Researcher: The target is a bacterial DUF1801 domain-containing protein: MVSVDEYLAGTSAPNREALERIRRVIKQSLPDAIEQMSYGIPGFKYQGKYLCGYAAFKNHLSFFPASNAIAELHDELAGYKLSKGTIQFTLDNQIPEPLLVKLLAVRRSEIESKK

The starting antibody Fv, numbered sequentially along each chain, is: VH: QVQLPESGPRLVKPSETLSLTCSVSGESVDSFGLIWTWIRQHPGKGLEWIGNILFGGITYYSPSLKTRLTISIDTSKNQFYLRLNSATAADTAVYYCARRRFDDDDDDDDDDYKVVWGQGTTVTVSS VL: DIVMTQSPLSLPVTPGEPASISCRSSQSLLYSDGINKLDWYLQKPGQSPQLLIYLASKRASGVPDRFSGSGSGTYFTLKISRVEAEDVGVYYCMQNYDTPFTFGQGTKVEIK

Backbone model:
């Protein structure tokens, strides 16, 4: 099983830097979240539930904040290619830290409201 | 209700490519938290996992097949595919597509959506 | 690869009586979040497999409560409290802990 550090080491330097930024924002925003690989995607769990994931692909990167977080913040995500549970971005148009924090907050609140 | 009919040629000649399509209805193939899977069952044998493709496009392949195997998604057609190059008689099996949700999905209260199987399609690799 | 070993491989049953199937894994299926990555499937004659139990102990929707799963780590059990004629088929355990995901050999349950 590949660790998060091993996954990131295997990505190109620019992609790695972009994903490491997201990783740091998550750690700072939710220090109680548990970092792990899930189905080959690096990410975090919070209180035993999926919080988010992130990954690099051939021609883009993605952040996976769950469908409800995307739906609630849809207007602020107008500049990104979206699908259910996925925000696609590029190195030239990364997701700003304040928006990442908002996406995390929506998912955190959703997790905490479900017992 | 989610349905996953498999389709493709039932007879494949040795050395040719085995190609199957799973047509998904009732939900989008790019939906968050979904894992799209191919499983096969050789005549008179048990189940063998072949590989999967995650909603984000990451693939995992059985090590014994990975040099010949491609699994892909087409979101515009709402389908995912199996391609197995250089077919041999050992590839004769019933092929199933299946869909699994991540174990952490919030909606696990509705287990009908946890794992869904297609009906299976028999592929024979023969001269 | 994680090897899954089922016992028994053949299980003749009398309707109304209990039945039990065991599944051993060659390594622990207990994930870091405390969850066991173990499923049980039933393949009835002529049908696709169907999910009975996931995460070792959770019943899938529509599965009668006479089916229960238990166990942790490397040893898991599926129990049927009172077997019915419709319960015939081949039962498989499957680990989804690590790739390649693997199934047990199957347990054929049939009416004696």
């Amino acid at each position: 099983m590949v660790s998060v550090d091993e996954y990131l080491a295997g990505t190109s330097a620019p992609n790695r830097e972009a994903l490491e930024r997201i990783r740091r924002v998550i750690k700072q925003s939710l220090p109680d979240a548990i970092e792990q690989m899930s189905y080959g995607i690096p990410g975090f769990k919070y209180q035993g539930k999926y919080l988010c994931g992130y990954a690099a692909f051939k021609n883009h990167l993605s952040f996976f904040p769950a469908s409800n977080a995307i739906a609630e913040l849809h207007d602020e995500l107008a500049g990104y290619k979206l699908s259910k549970g996925t925000i696609q971005f590029t190195l030239d148009n990364q997701i700003p830290e304040p928006l990442l924090v908002k996406l995390l907050a929506v998912r955190r609140s959703e997790i905490e409201s479900k017992k | 209700q989610v349905q996953l009919p498999e389709s493709g040629p039932r007879l494949v000649k040795p050395s040719e490519t085995l190609s199957l399509t799973c047509s998904v209805s009732g939900e989008s193939v790019d939906s968050f938290g979904l894992i799209w899977t191919w499983i096969r069952q050789h005549p008179g044998k048990g189940l063998e996992w072949i590989g999967n493709i995650l909603f984000g496009g990451i693939t995992y392949y059985s090590p014994s097949l990975k040099t010949r195997l491609t699994i892909s998604i087409d979101t515009s057609k709402n389908q995912f595919y199996l391609r197995l190059n250089s077919a041999t008689a050992a590839d004769t099996a019933v092929y199933y597509c299946a869909r699994r949700r991540f174990d952490d999905d919030d909606d696990d209260d509705d287990d009908d959506y946890k794992v869904v199987w297609g009906q299976g399609t028999t592929v024979t690799v023969s001269s | 690869d994680i090897v899954m070993t089922q016992s028994p491989l053949s299980l003749p049953v009398t309707p109304g009586e209990p039945a039990s199937i065991s599944c051993r894994s060659s390594q622990s299926l207990l994930y870091s979040d405390g969850i066991n990555k173990l499923d049980w499937y039933l393949q009835k004659p002529g049908q696709s497999p169907q999910l009975l139990i996931y995460l070792a102990s959770k019943r899938a929707s529509g599965v009668p409560d006479r089916f229960s799963g238990s166990g942790s780590g490397t040893y898991f059990t599926l129990k049927i409290s009172r077997v019915e004629a419709e319960d015939v088929g081949v039962y498989y355990c499957m680990q989804n802990y690590d790739t390649p995901f693997t199934f047990g050999q199957g347990t054929k349950v049939e009416i004696k």

Modeller: All structures and outcomes here are predicted rather than measured, and real binding may differ.

Researcher: How does heavy-chain S31→T rate as a first step?

Modeller: Most likely neutral for predicted binding. Serine and threonine at this CDR-H1 position both just graze target K84, so the added methyl group finds no new partner. The starting design remains the parent, the one we build on.

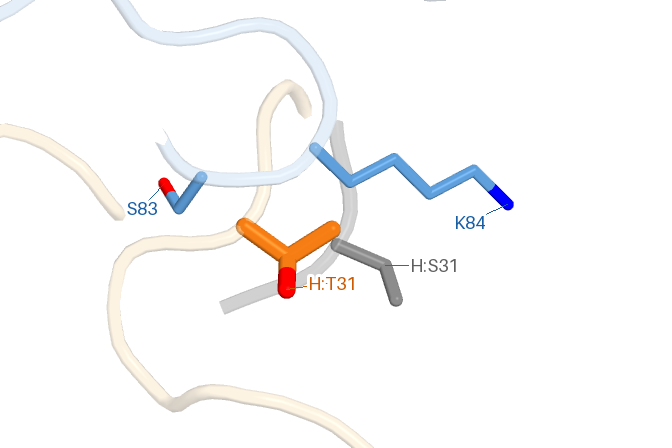
Heavy-chain S31→T near target S83 and K84, with the old side chain gray, the new one orange and target residues blue. Only one of the repeated predictions is pictured each time, with dashes for its possible hydrogen bonds; the text counts only contacts that most of the models share.

Researcher: Summarise what heavy-chain V29→I means for binding.

Modeller: Predicted binding is essentially unaltered. Neither valine nor the slightly larger isoleucine keeps in contact with the target from this CDR-H1 site, so valine stays.

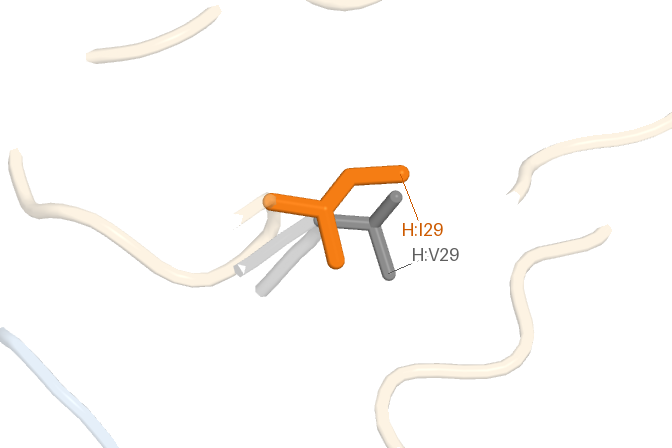
Heavy-chain V29→I, with no target residue close enough to draw.

Researcher: Does heavy-chain G56→D outperform the parent?

Modeller: No, it is predicted to underperform. The CDR-H2 glycine brushes target F57, whereas with aspartate the antibody cannot be placed reliably. A charged side chain may be hard to accommodate beside that aromatic surface. Glycine is retained.

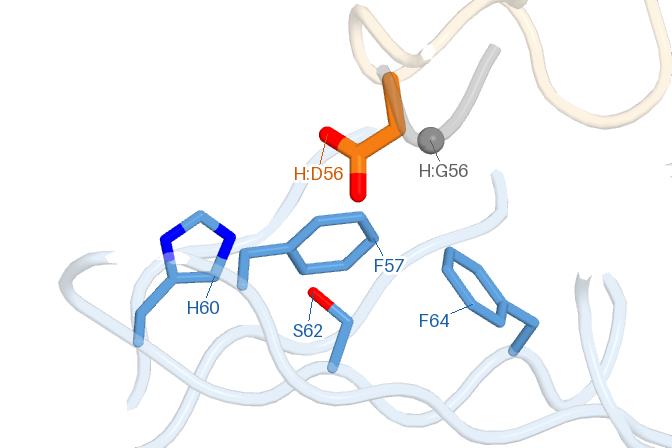
Heavy-chain G56→D beside target F57, H60, S62 and F64.

Researcher: Does heavy-chain T59→K tighten or loosen the modelled complex?

Modeller: It tightens the modelled complex, and this variant becomes the parent. Neither residue at this CDR-H2 position steadily touches the target, though heavy-chain D105 now rests against target K49. The benefit may be indirect; the local contacts do not explain it.

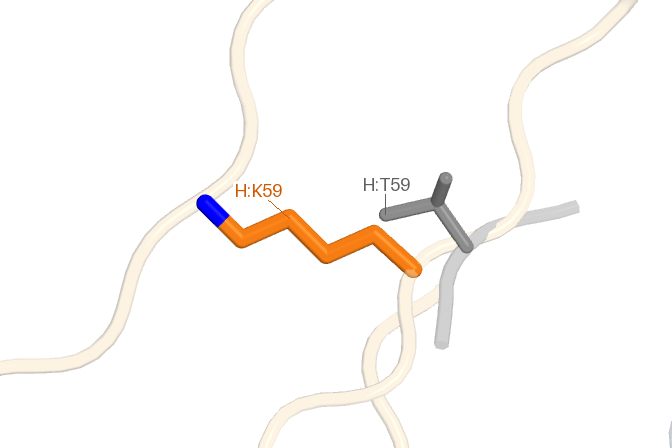
Heavy-chain T59→K, with no target residue within drawing distance.

Researcher: Does light-chain D33→G leave affinity intact?

Modeller: No, predicted affinity drops. The CDR-L1 aspartate lies against target Q36 and forms a salt bridge with target K45. With glycine, no dependable binding arrangement emerges. Losing the charge pair is a plausible cause, as is a more flexible loop, and aspartate stays.

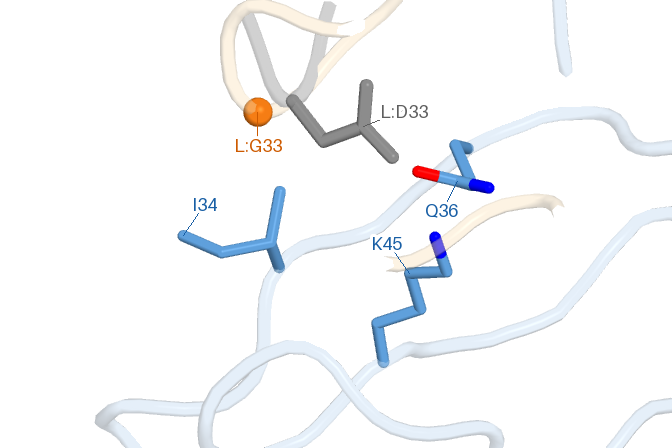
Light-chain D33→G laid onto the parent's pose, near target I34, Q36 and K45.

Researcher: Evaluate the effect of light-chain N96→H on affinity.

Modeller: Computed affinity increases, and the change is kept. In CDR-L3, asparagine leans on target Y39, while histidine hydrogen-bonds to it. The imidazole ring may present a better-placed polar partner for the tyrosine.

Target Y39 also trades a hydrogen bond with heavy-chain R100 for one with heavy-chain D103. Meanwhile, heavy-chain D104 gains a hydrogen bond to target S38 and contact with target K45, which may contribute.

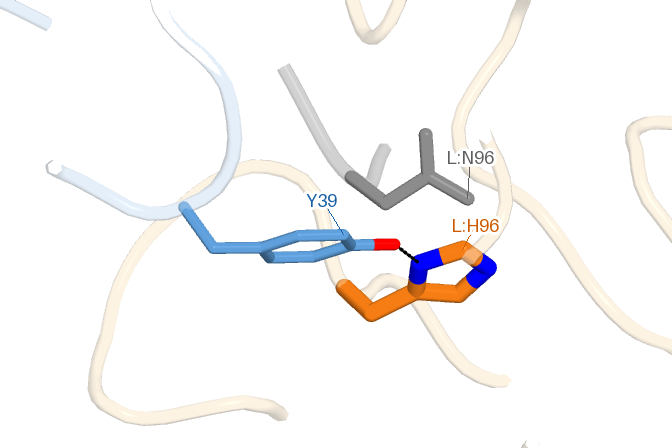
Light-chain N96→H next to target Y39.

Researcher: How would you rate heavy-chain I35→R?

Modeller: Most likely harmful to predicted binding, so it is dropped. The CDR-H1 isoleucine sits against target Y39, but arginine holds no lasting contact and the antibody shifts. Heavy-chain D30 and F32 gain backbone hydrogen bonds to target T86, and that phenylalanine swaps target A66 for F64. Heavy-chain I58 leaves target I41, and heavy-chain S28 loses its hydrogen bond to target K84. A compact hydrophobic group seems to suit the tyrosine ring better than a long, charged one.

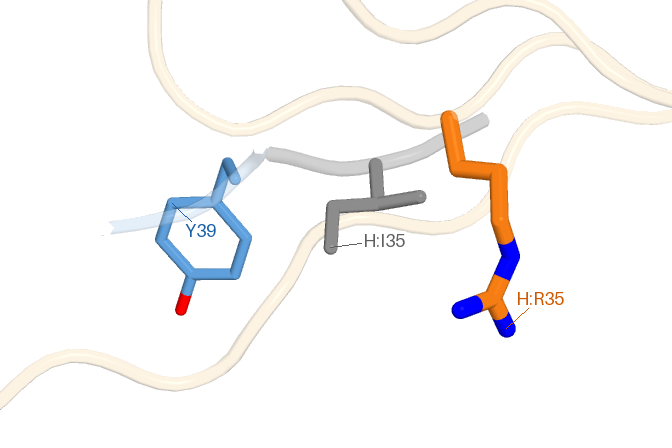
Heavy-chain I35→R next to target Y39.

Researcher: Sum up the consequence of heavy-chain G56→L.

Modeller: Greatly reduced binding is predicted. Glycine lightly touches target F57, F64 and T86, and leucine leaves the docking uncertain. Since charged and hydrophobic replacements both fare worse, this position probably needs glycine's small size or backbone freedom. The parent stands.

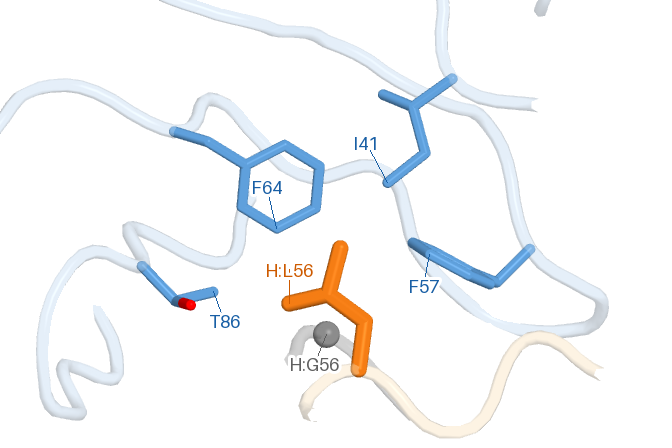
Heavy-chain G56→L among target I41, F57, F64 and T86.

Researcher: Is it correct that light-chain Y97→Q outperforms the parent?

Modeller: No, it is predicted to underperform badly, and tyrosine stays. Both residues merely skim target M1 from CDR-L3, which does not explain so large a drop. Elsewhere, heavy-chain S28 loses its hydrogen bond to target K84, and heavy-chain D104 lets go of target S38 and K45. The aromatic ring may help support the loops.

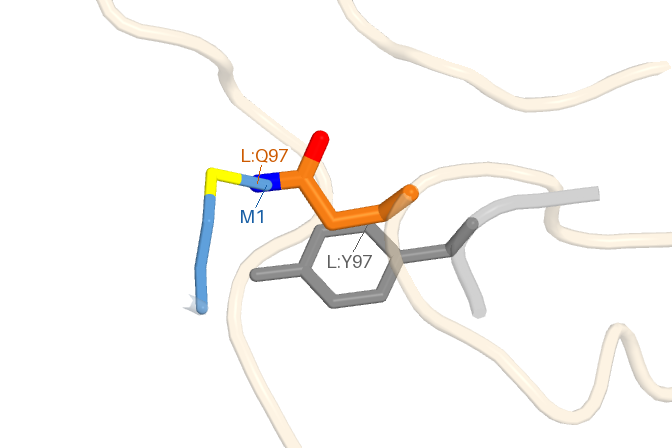
Light-chain Y97→Q near target M1.

Researcher: In the model, does heavy-chain D30→Y tighten or loosen the complex?

Modeller: It loosens the modelled complex considerably. The CDR-H1 aspartate only just reaches target K84, yet the tyrosine variant has no trustworthy placement. Lost attraction to the lysine or the ring's bulk could be responsible, though such faint contact cannot settle it. Aspartate remains.

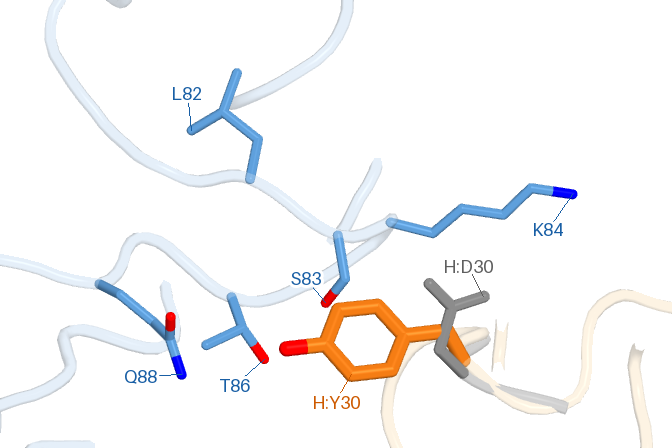
Heavy-chain D30→Y laid onto the parent's pose, near target S83, K84 and T86.

Researcher: Does heavy-chain S31→T, made on the current parent, leave affinity intact?

Modeller: Predicted affinity actually rises sharply, giving a new parent. Serine's glancing contact with target K84 disappears, and threonine makes no steady one of its own. Next door, however, heavy-chain F32 gains packing against target F64 and K84. Heavy-chain D103 loses its hydrogen bond to target Y39, and heavy-chain D104 releases target S38 and K45.

The branched threonine may shape CDR-H1 so that the phenylalanine seats better. The same change is neutral in the starting design, so its value appears to depend on the changes adopted since.

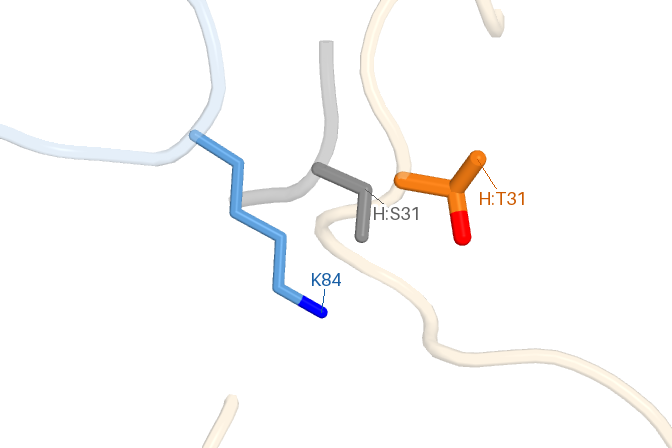
Heavy-chain S31→T near target K84.

Researcher: Assess how heavy-chain F55→G affects affinity.

Modeller: Expected affinity decreases, so phenylalanine stays. Its ring reaches from CDR-H2 onto target I41 and F64, and glycine has no side chain to cover that hydrophobic patch. Heavy-chain F32 moves from target A66 to I41 and gains a backbone hydrogen bond with target K84. Heavy-chain T31 also meets that lysine, while heavy-chain D30 loses its packing and salt bridge there. The rearrangement apparently cannot replace the ring.

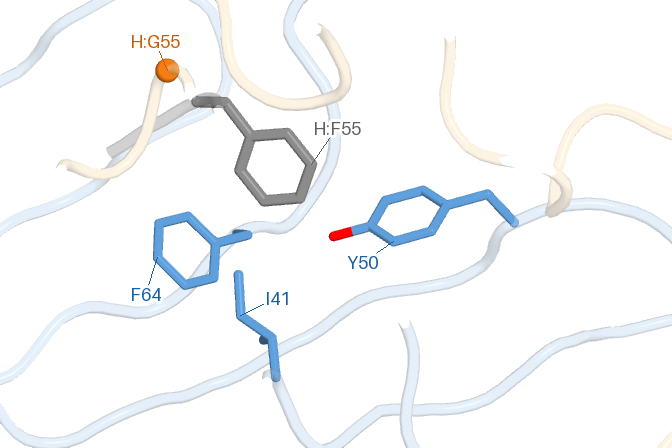
Heavy-chain F55→G beside target I41, Y50 and F64.

Researcher: Rate light-chain D98→M as a change to binding.

Modeller: Most likely very harmful, by the prediction. The CDR-L3 aspartate nestles against target M1 and hydrogen-bonds to its backbone. Methionine, a poor hydrogen-bond acceptor, keeps neither interaction, suggesting that a short polar group matters here.

Heavy-chain D30 also loses its salt bridge to target K84, heavy-chain F32 its packing on that lysine, and light-chain Y31 its hydrogen bond to the target Y39 backbone. The change is discarded.

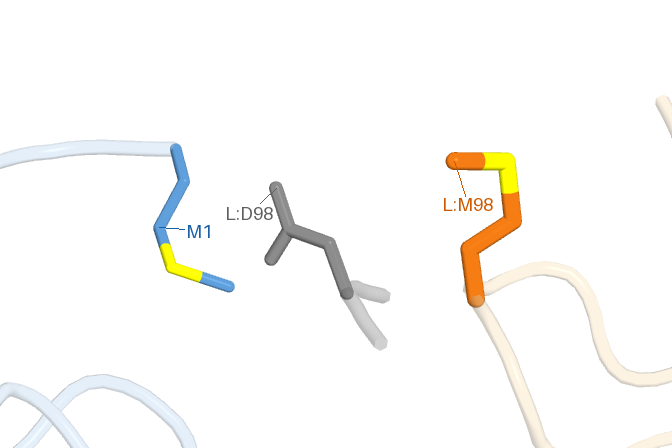
Light-chain D98→M near target M1.

Researcher: In brief, what does light-chain Y31→L do to binding?

Modeller: Enhanced binding is predicted, and leucine is carried forward. The CDR-L1 tyrosine contacts target M1 and S38 and hydrogen-bonds to the target Y39 backbone, whereas leucine only brushes target M1, Q36 and M37. Light-chain S32 loses its hydrogen bond to target Q36, and light-chain D33 its packing against target K45.

In exchange, heavy-chain D105 leaves target K49 for a salt bridge with target K45, while heavy-chain D106 packs and forms a salt bridge with target K49. The smaller residue may let the acidic CDR-H3 pair better with these lysines.

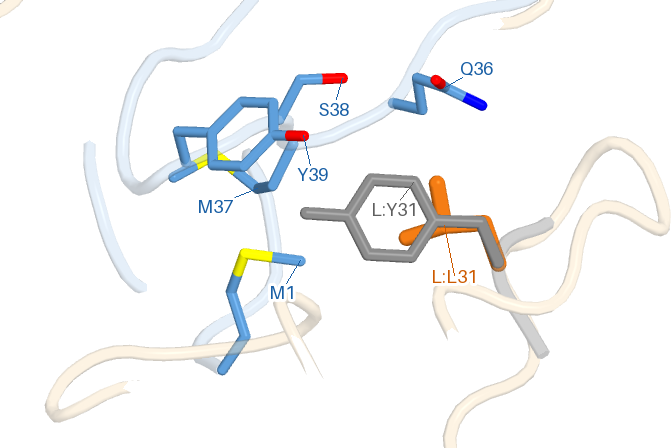
Light-chain Y31→L near target M1, Q36, M37, S38 and Y39.

Researcher: Would you say heavy-chain Y60→H outperforms the parent?

Modeller: No, predicted performance is on par. Either ring in CDR-H2 lies against target Y39 and hydrogen-bonds to its backbone, so histidine seems to fill the same role. Heavy-chain D103 gains a hydrogen bond to the target Y50 backbone without evident benefit. Tyrosine stays.

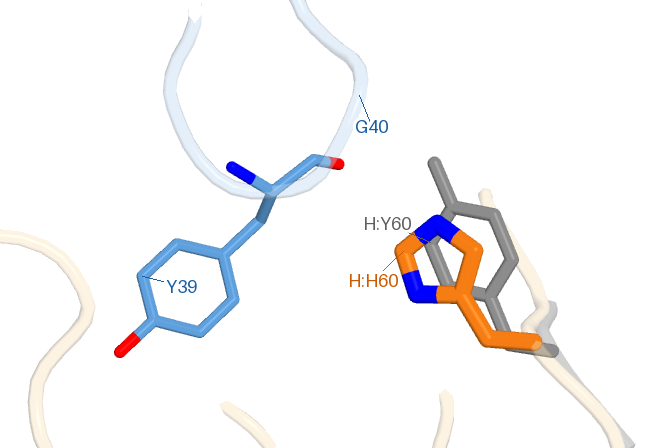
Heavy-chain Y60→H beside target Y39 and G40.

Researcher: Is the complex tighter or looser with heavy-chain R100→M?

Modeller: Neither; the modelled complex is about as tight as before. In this parent the CDR-H3 arginine hardly reaches target Y39, so there is probably little to lose. Methionine makes no persistent contact, although heavy-chain F102 picks up target I41. Arginine is retained.

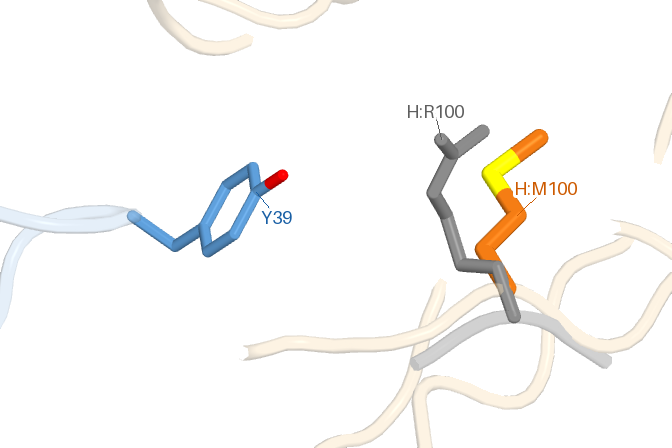
Heavy-chain R100→M near target Y39.

Researcher: Is affinity intact after light-chain K37→R?

Modeller: Yes, predicted affinity is intact, and the parent stands. The CDR-L1 lysine grazes target Y39, while arginine brings its positive charge near target K45. The salt bridges from heavy-chain D105 and D106 disappear, and D105 replaces D106 against target K49. Target Q36 gains packing from light-chain L31 and a backbone hydrogen bond with light-chain D33, which may offset those losses.

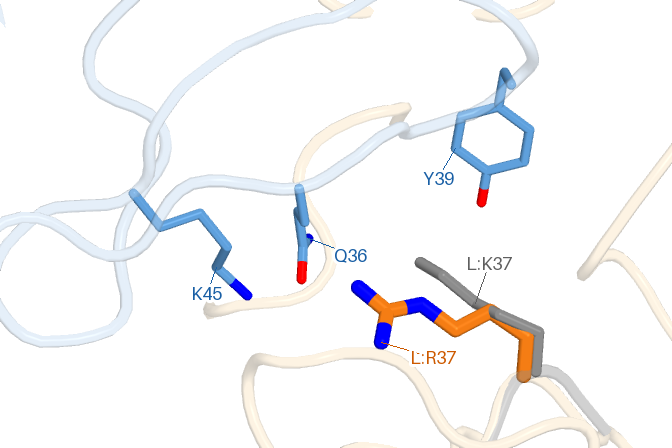
Light-chain K37→R near target Q36, Y39 and K45.

Researcher: Which design comes out best overall?

Modeller: The one combining heavy-chain S31→T/T59→K with light-chain Y31→L/N96→H. Its interface is confidently modelled, and it is predicted to bind far better than the start: VH: QVQLPESGPRLVKPSETLSLTCSVSGESVDTFGLIWTWIRQHPGKGLEWIGNILFGGIKYYSPSLKTRLTISIDTSKNQFYLRLNSATAADTAVYYCARRRFDDDDDDDDDDYKVVWGQGTTVTVSS VL: DIVMTQSPLSLPVTPGEPASISCRSSQSLLLSDGINKLDWYLQKPGQSPQLLIYLASKRASGVPDRFSGSGSGTYFTLKISRVEAEDVGVYYCMQHYDTPFTFGQGTKVEIK

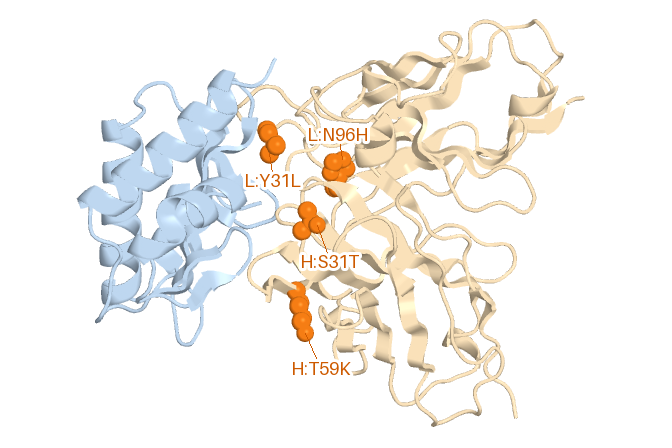
The whole final complex, with the target pale blue, the binder pale orange and side chains that differ from the start as orange spheres.

Researcher: What does this target want from a binder?

Modeller: The predictions favor surrounding target Y39 with hydrophobic side chains, namely heavy-chain I35, L54 and F102 and light-chain F101. They also favor hydrogen-bonding rings there: histidine at light-chain 96, and tyrosine or histidine at heavy-chain 60. Nearby, heavy-chain F32, F55 and I58 cover the largely nonpolar surface of target I41, Y50, F57 and F64.

Acidic residues suit the target's lysines. Heavy-chain D30 pairs with target K84, light-chain D33 and heavy-chain D105 with target K45, and heavy-chain D106 with target K49. At target M1, the predictions favor light-chain Y97 for packing and light-chain D98 for a hydrogen bond to the backbone.

They disfavor replacing heavy-chain G56 with something larger, putting arginine at heavy-chain 35, removing the rings of heavy-chain F55 or light-chain Y97, and giving up the aspartates at heavy-chain 30 or light-chain 33 and 98. Heavy-chain T31 and K59 and light-chain L31 are favored despite little direct contact, so positions beside the contact residues deserve attention, and a neutral change can be worth revisiting on a new parent.